# A Minibinder Against the Transcriptional Repressor NrdR

The target is the transcriptional repressor NrdR; the sequence shown may be one domain of it.

Target sequence: MKCPYCLHEENKVIDKRNTEVNSTRRRRECLKCKKRFTTYERVESIDLVIIKKDGRREPFEKEKIRKGLIKACEKRPVSLEKIEQAVDKIEAELRKLKSKEIQSSIVGEKIMNRLKKLDKVAYVRFASVYRSFADITDFQKELRDLTKGGNKK

Starting binder, the first reference: DILIDVVLEMLITYLKRYFGPDKAREAADRLRELSEKKGLSASQVFRVFKRIVEHMQEVAAKGISPDSWDEILEILRKV

Structure prediction before any mutation:
Amino acid sequence: MKCPYCLHEENKVIDKRNTEVNSTRRRRECLKCKKRFTTYERVESIDLVIIKKDGRREPFEKEKIRKGLIKACEKRPVSLEKIEQAVDKIEAELRKLKSKEIQSSIVGEKIMNRLKKLDKVAYVRFASVYRSFADITDFQKELRDLTKGGNKK
Amino acid sequence: DILIDVVLEMLITYLKRYFGPDKAREAADRLRELSEKKGLSASQVFRVFKRIVEHMQEVAAKGISPDSWDEILEILRKV
């Protein structure tokens, strides 16, 4: 890689640190001009494609999942740390699938499963919109399922 | 009771589509107060929600009017 100051291609690493965002930060010194610069190294992620219900293809965006979980948990006692953990787990599960092309319904189901574990109110908030609840029977089914999930009492 | 909170969120989500977020939250707040005052169970709160949904389905078939919100308030008053 070229020095950003003199374009010489030889340099040495003088410090290396792993960052919290799963990357390596290296401090480098140009062997020609002796100026120092910082580089970051990350594993190239395989791009996932989300197939919407109408057949449209969109790139996977982790930020859309994060925003959806934050909105669903608005004013709920759910920490940002737990939300971020849920986002990471959803991404990992999606990347473990055999296909790089993922139906949006699978993403929605994984979000709802995590929300149900995080907060039942947040779950209903998300599910009622995502599944387009219209009839009282839709709501009744969900209430019954949430009651059954707590039956270890 | 978390199940009461779940039903109140169902009510908010449902009424938003007809009356907007402020009125939907007002209805939920009134039902919460009633549930606390009268010691209602989650199933009793759900029956009130069910009456509201059934009323709105009937009103939607006939056309929503300015009186439709007052009718929701009347259902809550009778609890």

Every structure and every effect on binding described here is computed; nothing has been measured in a laboratory.

## The middle of helix 1 and its neighbours

Round 1. Would you be able to tell me whether Val7Ile + Val53Ala damages the interface between this binder and the target? In the reference, binder Val7 on helix 1 sits against target Leu143, and binder Val53 on helix 3 sits against target Ile136. One substitution adds a little bulk and the other removes some.

Result: Yes, binding is predicted to suffer badly, and the reference stays as it is. The model finds no trustworthy placement for the variant, so its new contacts cannot be read. A changed fit at either small hydrophobic residue could be responsible, but the pair cannot be separated here.

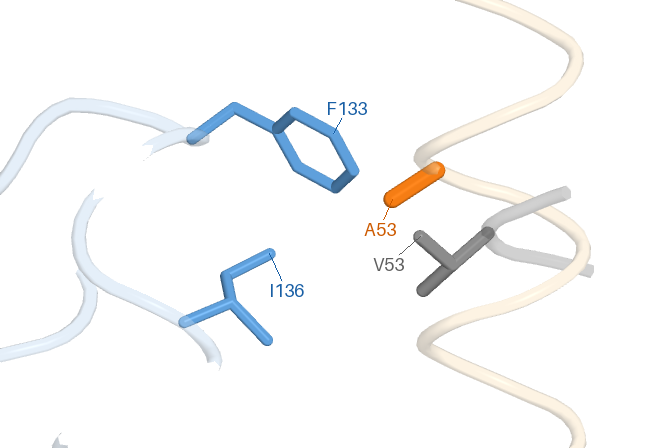
Val53Ala on the binder, with the old side chain in gray, the new one in orange and target residues Phe133 and Ile136 in blue. Throughout, dashed lines are the polar contacts of just the one model drawn; the text goes by what most predictions agree on, which may be fewer bonds.

Round 2. Can I order Met10Thr + Thr13Leu without worrying about losing binding? Both residues are on binder helix 1. Met10 reaches target Val124, Phe139 and Leu143, while Thr13 rests on target Ser128.

Result: No, binding is predicted to drop sharply, and the reference is kept. The modelled complex is too uncertain to show what either new side chain touches. Threonine is shorter and more polar than methionine, so lost hydrophobic contact at position 10 is a plausible cause, though Thr13Leu came with it.

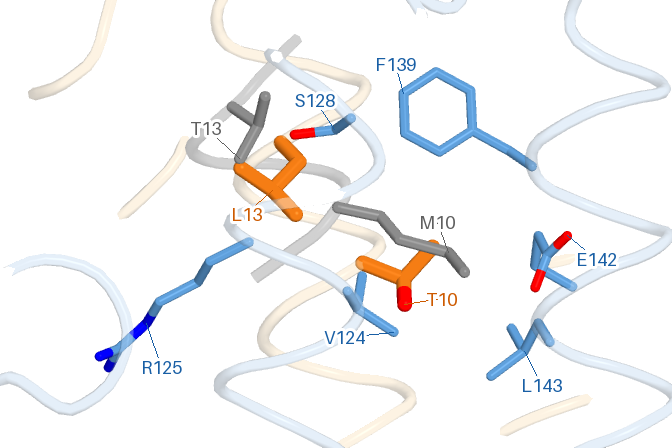
Met10Thr and Thr13Leu on the binder, drawn with target residues Val124, Ser128, Phe139 and Leu143.

Round 3. Explain what Ile2Glu + Thr13Ile does to the binding of the binder. Ile2, at the start of helix 1, only grazes target Arg76 and Val121. Thr13 again rests on target Ser128.

Result: It is predicted to enhance binding, and this variant becomes the reference. The Glu2 side chain hydrogen-bonds to the backbone of target Lys120 and lies against that residue. Ile13 keeps Ser128 and adds target Val124 and Phe139. An acidic group beside a lysine and a greasier residue beside hydrophobic ones both make chemical sense, but the gain belongs to the pair.

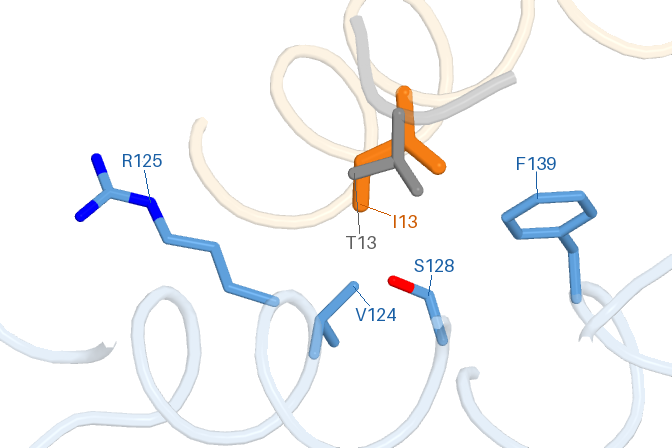
Thr13Ile on the binder, drawn with target residues Val124, Arg125, Ser128 and Phe139.

## Glu9 and the helix 3 phenylalanines

Round 4. What does Glu9Tyr + Phe46Tyr do to the binder's affinity for the target? Glu9 on helix 1 forms a salt bridge with target Arg125 and also touches target Val121. Phe46 on helix 3 covers target Ile136, Phe139, Gln140 and Leu143.

Result: It is predicted to lower it by a large margin, so the reference does not change. No reliable binding arrangement emerges to show the new contacts. Tyrosine at position 9 cannot supply the negative charge that faces Arg125, a likely part of the loss. The added hydroxyl at position 46 may matter too.

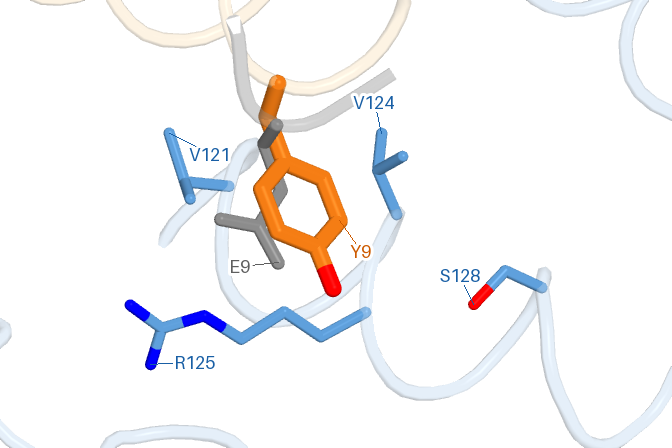
Glu9Tyr on the binder, drawn with target residues Val121, Val124, Arg125 and Ser128.

Round 5. Would you be able to tell me whether Glu9Lys + Phe49His damages the interface between this binder and the target? Glu9 pairs with target Arg125, as before. Phe49, on helix 3, packs against target Ile136 and Phe139.

Result: Yes, binding is predicted to suffer severely, and the reference stands. The variant's pose is too unsure to interpret. Lysine would put a positive charge near the positive Arg125, which probably hurts, while histidine is more polar than the phenylalanine it replaces. Their shares cannot be told apart.

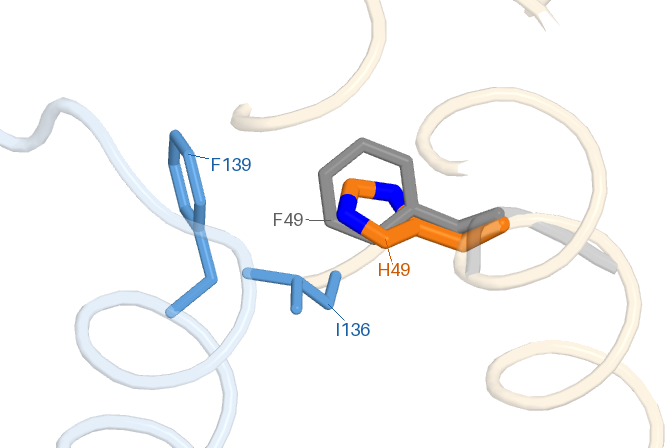
Phe49His on the binder, laid onto the earlier design's pose, with target residues Ile136 and Phe139.

Round 6. Can I order Phe46Met + Ile64Leu without worrying about losing binding? Phe46 covers target Ile136, Phe139, Gln140 and Leu143. Ile64 lies in a binder loop and has no lasting contact with the target.

Result: No, binding is predicted to drop, and the reference is retained. Met46 holds Leu143 and picks up target Thr147, but loses the other three residues. Binder Lys50 also leaves Ile136, while the Arg17 side chain gains a hydrogen bond to the backbone of target Ala134. Leu64 still makes no steady contact, so the loss of the aromatic ring at position 46 is the likelier cause, though not an isolated one.

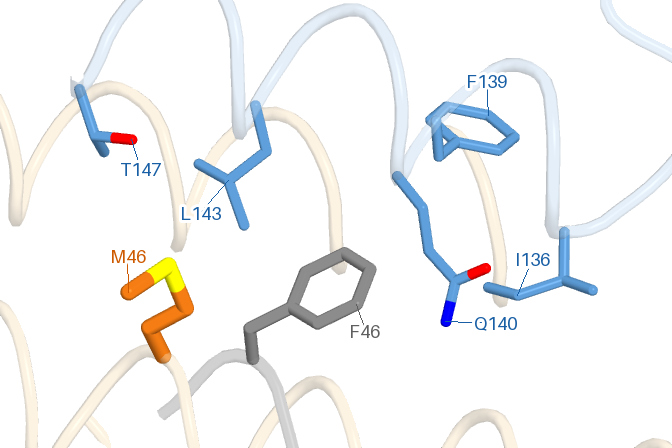
Phe46Met on the binder, drawn with target residues Ile136, Phe139, Gln140, Leu143 and Thr147.

Round 7. Explain what Glu9Asp + Phe49Leu does to the binding of the binder. Glu9 bridges to target Arg125 and touches Val121, and Phe49 packs on target Ile136 and Phe139. Aspartate keeps the negative charge on a shorter side chain; leucine stays hydrophobic but has no ring.

Result: It is predicted to impair binding greatly, leaving the reference in place. With no dependable pose, the new contacts remain unknown. The shorter acid may not reach Arg125 as well, or the missing ring may weaken the helix 3 contact; this round cannot decide between them.

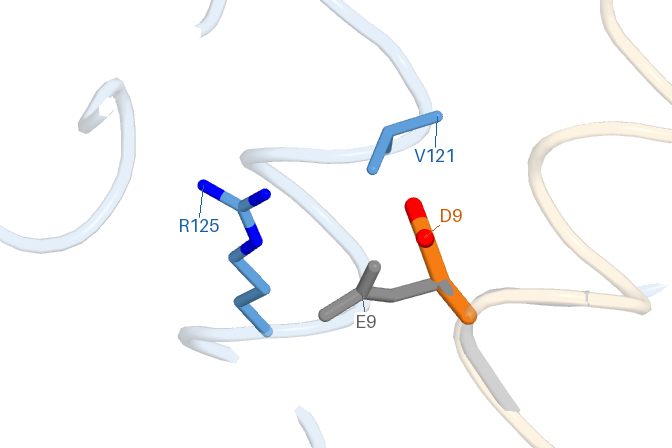
Glu9Asp on the binder, laid onto the earlier design's pose, with target residues Val121 and Arg125.

## Both ends of the helix 1 contact, with Phe46

Round 8. What does Arg17Met + Phe46Gln do to the binder's affinity for the target? The Arg17 side chain, on helix 1, hydrogen-bonds to the backbone of target Phe133. Phe46 has its usual hydrophobic neighbours, plus target Gln140.

Result: It is predicted to lower it, and the reference carries on unchanged. Met17 merely skims target Phe133 and Ala134, and Gln46 keeps only Leu143. Binder Met10 gains target Glu142, but Lys50 loses Ile136. The likely reason is a mismatch of polarity at both sites: methionine cannot replace arginine's hydrogen bond, and glutamine is a poor stand-in for a hydrophobic ring.

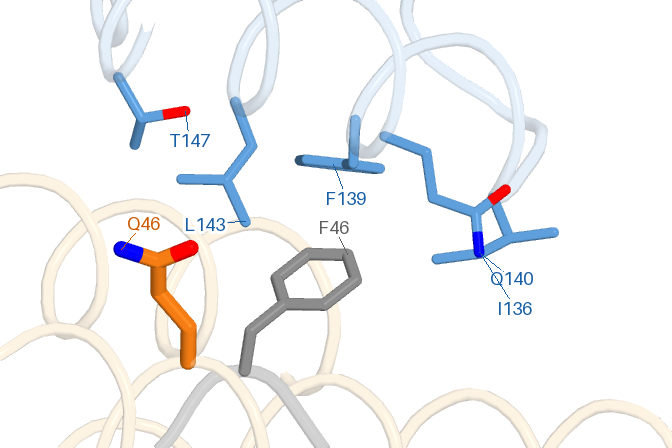
Phe46Gln on the binder, drawn with target residues Ile136, Phe139, Gln140, Leu143 and Thr147.

Round 9. Would you be able to tell me whether Val7Thr + Phe46Met damages the interface between this binder and the target? Val7 packs on target Leu143, which Phe46 also touches along with Ile136, Phe139 and Gln140.

Result: Yes, binding is predicted to suffer, and the reference is not replaced. Thr7 makes only passing contact with Leu143, and Met46 retains that residue alone. Met10 gains target Glu142, while binder Val6 loses target Leu146 and Phe49 loses Ile136. Less hydrophobic cover around Leu143 is a reasonable explanation, shared between the two substitutions.

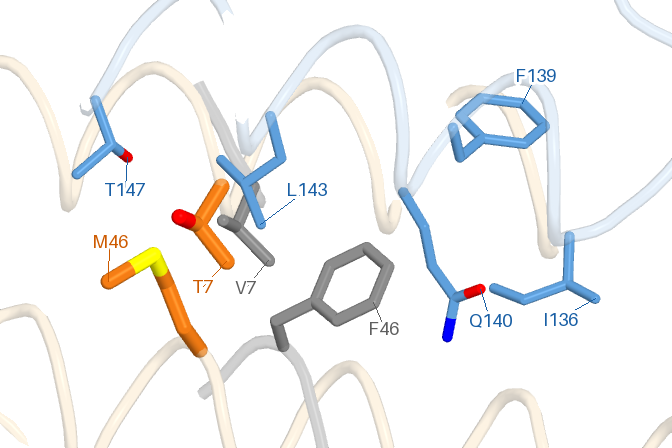
Phe46Met and Val7Thr on the binder, drawn with target residues Ile136, Phe139, Gln140, Leu143 and Thr147.

Round 10. Can I order Glu9Ser + Arg17Leu without worrying about losing binding? Glu9 makes the salt bridge to target Arg125, and the Arg17 side chain hydrogen-bonds to the backbone of target Phe133.

Result: No, a large loss of binding is predicted, and the reference remains. The model settles on no clear complex. Serine has no charge to offer Arg125, and leucine cannot make arginine's hydrogen bond, so either polar interaction, or both, may be what is missed.

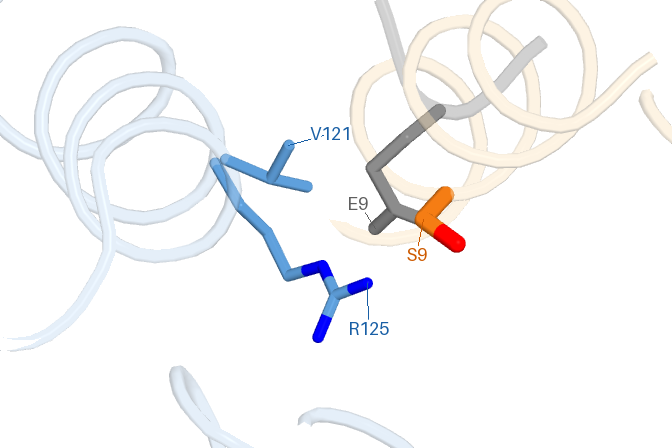
Glu9Ser on the binder, drawn with target residues Val121 and Arg125.

## Helix 3 and the Arg17 end

Round 11. Explain what Val53Ala + Leu73Lys does to the binding of the binder. Val53, on helix 3, touches target Ile136. Leu73, on helix 4, has no steady contact with the target.

Result: It is predicted to enhance binding, and the variant becomes the new reference. Ala53 still touches Ile136, and Lys73 remains without a steady contact. Elsewhere, Met10 gains target Glu142, and the Arg17 side chain adds a hydrogen bond to the backbone of target Ala134 and packs on that residue; Val6 gives up Leu146. The contacts do not show which substitution helps. They do suggest that alanine is big enough at position 53 in this setting.

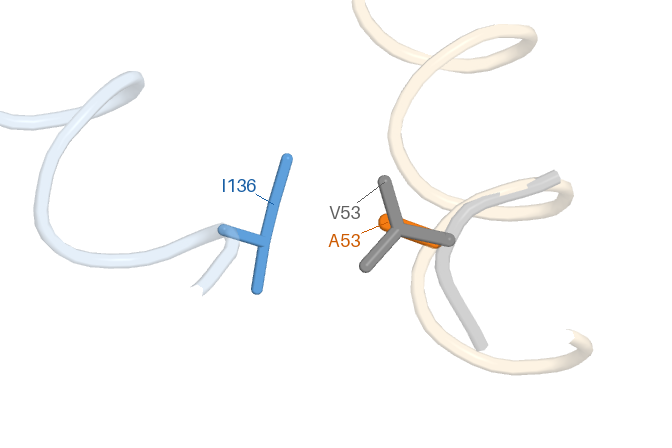
Val53Ala on the binder, drawn with target residue Ile136.

Round 12. What does Phe46Glu + Phe49Ala do to the binder's affinity for the target? Phe46 covers target Ile136, Phe139, Gln140 and Leu143, and Phe49 shares Ile136 and Phe139.

Result: It is predicted to lower it greatly, so the reference holds. Glu46 keeps only Leu143, and Ala49 scarcely reaches Phe139. Binder Glu54 and Gln57 now touch Ile136, and Val6 exchanges Val121 for Leu146, while Ile13 loses Phe139 and Lys50 loses Ile136. Both phenylalanine rings are gone, one replaced by a charge and one by a small methyl group, which probably strips away much of the hydrophobic contact.

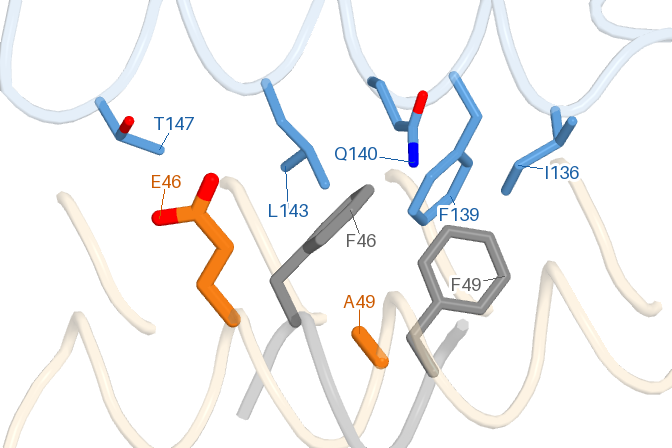
Phe46Glu and Phe49Ala on the binder, drawn with target residues Ile136, Phe139, Gln140, Leu143 and Thr147.

Round 13. Would you be able to tell me whether Glu9Phe + Phe49Arg damages the interface between this binder and the target? Glu9 bridges to target Arg125 and touches Val121; Phe49 packs on target Ile136 and Phe139.

Result: Yes, binding is predicted to suffer heavily, and the reference is unchanged. The predicted arrangement is too doubtful to list new contacts. Position 9 loses its charge and position 49 gains one, so each side chain probably clashes in character with its surroundings.

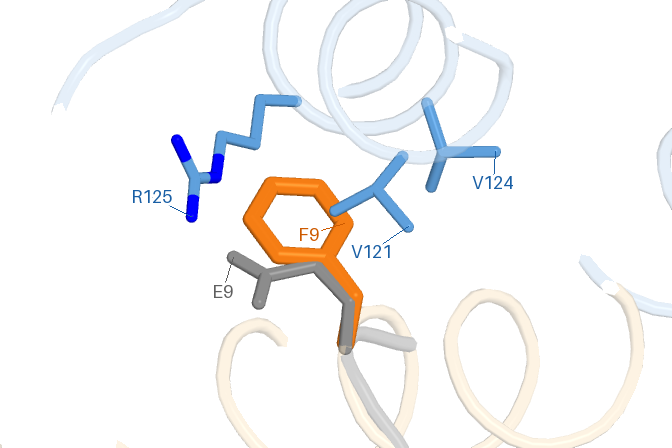
Glu9Phe on the binder, laid onto the earlier design's pose, with target residues Val121, Val124 and Arg125.

Round 14. Can I order Asp5Ser + Arg17Met without worrying about losing binding? Asp5, on helix 1, only brushes target Val121. The Arg17 side chain hydrogen-bonds to the backbone of target Phe133 and Ala134 and packs on Ala134.

Result: No, binding is predicted to fall steeply, and the reference is kept. No firm pose shows where Met17 goes. Losing arginine's hydrogen bonds is the more obvious cost, given how little Asp5 touches, but Asp5Ser is not cleared.

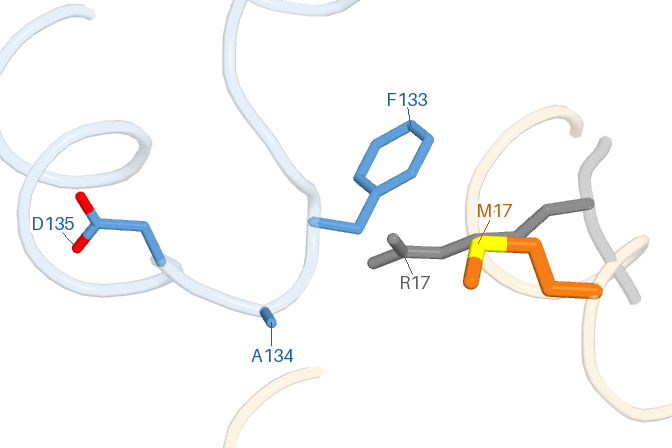
Arg17Met on the binder, drawn with target residues Phe133, Ala134 and Asp135.

## Large side chains and the start of helix 1

Round 15. Explain what Leu3Met + Phe49Trp does to the binding of the binder. Leu3, near the start of helix 1, lightly meets target Leu143 and Thr147. Phe49 packs on target Ile136 and Phe139.

Result: It is predicted to impair binding, and the reference stays. Met3 now packs on target Leu146, and Trp49 keeps both of its predecessor's partners. However, Val6 loses Val121 and Phe46 loses Ile136. Tryptophan's extra size may disturb these neighbours, though Leu3Met could contribute.

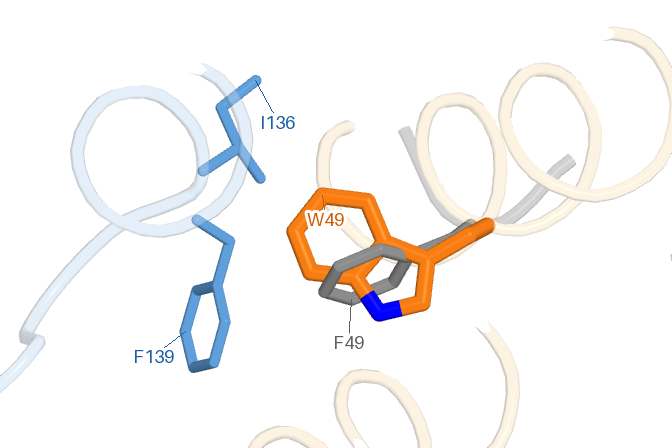
Phe49Trp on the binder, drawn with target residues Ile136 and Phe139.

Round 16. What does Met10Trp + Lys50Gln do to the binder's affinity for the target? Met10 touches target Val124, Phe139, Glu142 and Leu143. Lys50, on helix 3, lies against target Ile136.

Result: It is predicted to lower it by a wide margin, and the reference survives. Both new side chains keep the old contacts. Leu3 gains target Thr147 and Glu9 gains Val124, but Val7 loses Leu143, and Ile13 loses Val124 and Phe139. The bulk of tryptophan may push these helix 1 neighbours out of place; the effect of Lys50Gln cannot be separated.

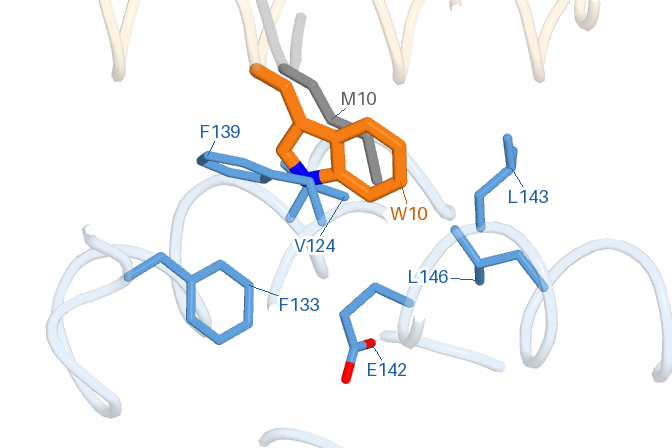
Met10Trp on the binder, drawn with target residues Val124, Phe139, Glu142, Leu143 and Leu146.

Round 17. Would you be able to tell me whether Phe46Trp + Val59Ile damages the interface between this binder and the target? Phe46 covers target Ile136, Phe139, Gln140 and Leu143. Val59, also on helix 3, has no steady contact with the target.

Result: No, binding is predicted to hold about level. With no clear gain, the substitutions are not carried forward. Trp46 keeps every partner of Phe46, Ile59 stays out of steady contact, and Leu3 gains target Thr147. Tryptophan is also a large, mostly hydrophobic aromatic, which probably explains why it can stand in here.

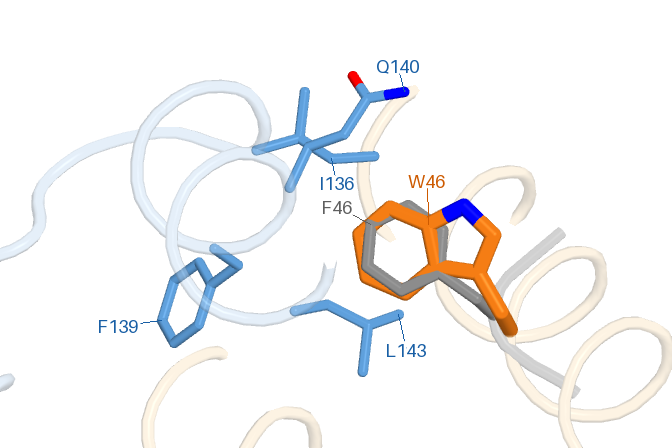
Phe46Trp on the binder, drawn with target residues Ile136, Phe139, Gln140 and Leu143.

Round 18. Can I order Met10Val + Ala60Asn without worrying about losing binding? Met10 touches target Val124, Phe139, Glu142 and Leu143. Ala60, on helix 3, has no steady target contact.

Result: No, a large drop in binding is predicted, and the reference is retained. Val10 loses Glu142 but keeps the rest, and Asn60 still makes no steady contact. Leu3 gains Thr147 and Val6 gains Leu143, while Arg17 loses its contacts with Ala134 and Phe46 loses Ile136. Valine's shorter side chain probably fills the site less well, though the listed contacts seem too modest to explain so large a drop.

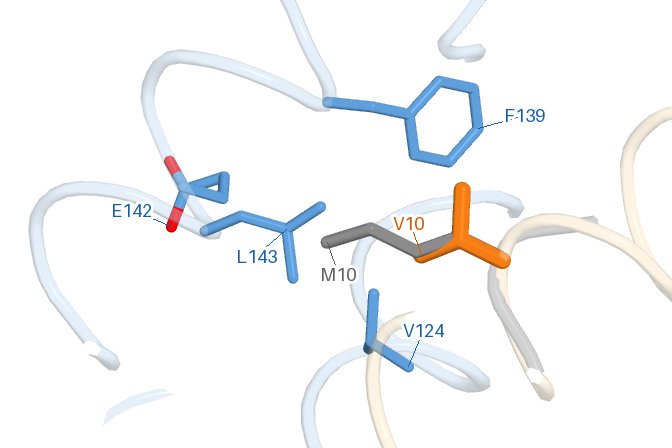
Met10Val on the binder, drawn with target residues Val124, Phe139, Glu142 and Leu143.

Round 19. Explain what Glu2Asp + Val6Gly does to the binding of the binder. Glu2 packs on target Lys120, and Val6, one turn further along helix 1, packs on target Lys120 and Val121.

Result: It is predicted to impair binding severely, and the reference is not displaced. The model offers no convincing pose. Glycine has no side chain to cover Val121 and tends to loosen a helix, so it is a likely contributor, but the shorter acid at position 2 changed at the same time.

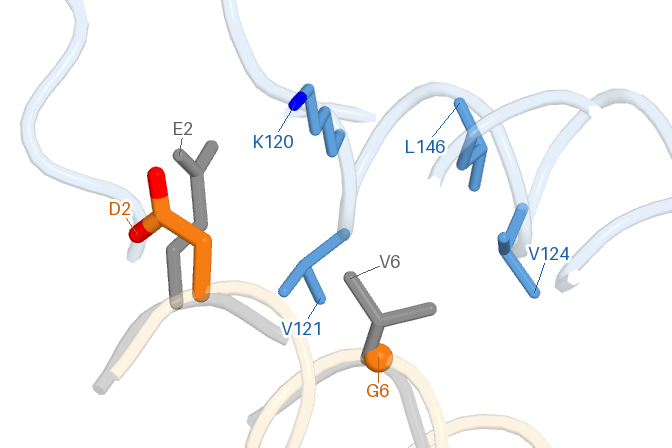
Val6Gly and Glu2Asp on the binder, laid onto the earlier design's pose, with target residues Lys120, Val121, Val124 and Leu146.

## The assembled interface

The best design overall is the reference set in round 11: the starting binder with Ile2Glu, Thr13Ile, Val53Ala and Leu73Lys. It is predicted to bind far better than the start, with a confidently modelled interface.

Final binder: DELIDVVLEMLIIYLKRYFGPDKAREAADRLRELSEKKGLSASQVFRVFKRIAEHMQEVAAKGISPDSWDEIKEILRKV

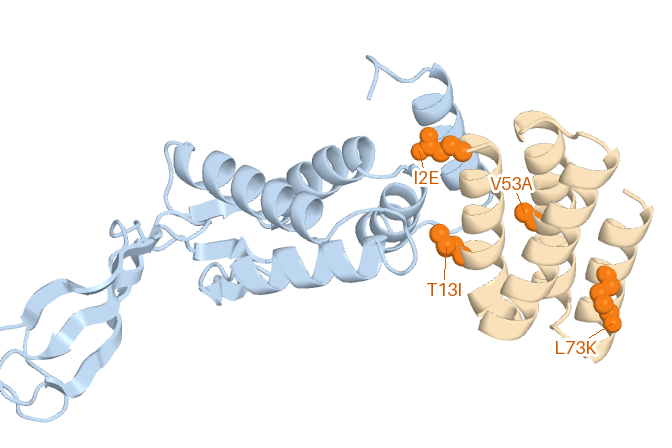
The whole final complex, with the target in pale blue, the binder in pale orange and the side chains that differ from the start as orange spheres.

## What this target wants from a binder

The predictions favor a helix 1 that is hydrophobic in the middle and polar at chosen points. Met10 looks hard to replace: threonine, valine and tryptophan all go with large predicted losses, so a long, flexible, hydrophobic side chain seems to suit target Val124, Phe139 and Leu143. Isoleucine at position 13 is favored over threonine, although it arrived together with Glu2. Valine is the safest choice on present evidence at positions 6 and 7, where the alternatives were tried only in pairs.

Position 9 favors glutamate, opposite target Arg125. Tyrosine, lysine, aspartate, serine and phenylalanine all accompany large predicted losses, but always beside another substitution at a contact residue. Arginine is favored at position 17, where its side chain can hydrogen-bond to the target backbone at Phe133 and Ala134; methionine and leucine fare worse, again in pairs.

On helix 3, position 46 wants a large, hydrophobic aromatic. Phenylalanine and tryptophan are predicted to be about equal, while methionine, glutamine and glutamate do worse, as does tyrosine in its one paired test. Position 49 favors phenylalanine: even tryptophan loses some predicted binding, and smaller, polar or charged choices come with larger losses. Alanine suffices at position 53 in the best design, yet it also appeared in a poor pair with Val7Ile, so its benefit is unproven. Lys50 has too little evidence for a firm rule.

What to avoid, then, is removing the acid facing Arg125, placing polar or charged groups where the two phenylalanines meet Ile136 and Phe139, and assuming that a bigger side chain, or one that keeps its own contacts, will leave its neighbours undisturbed.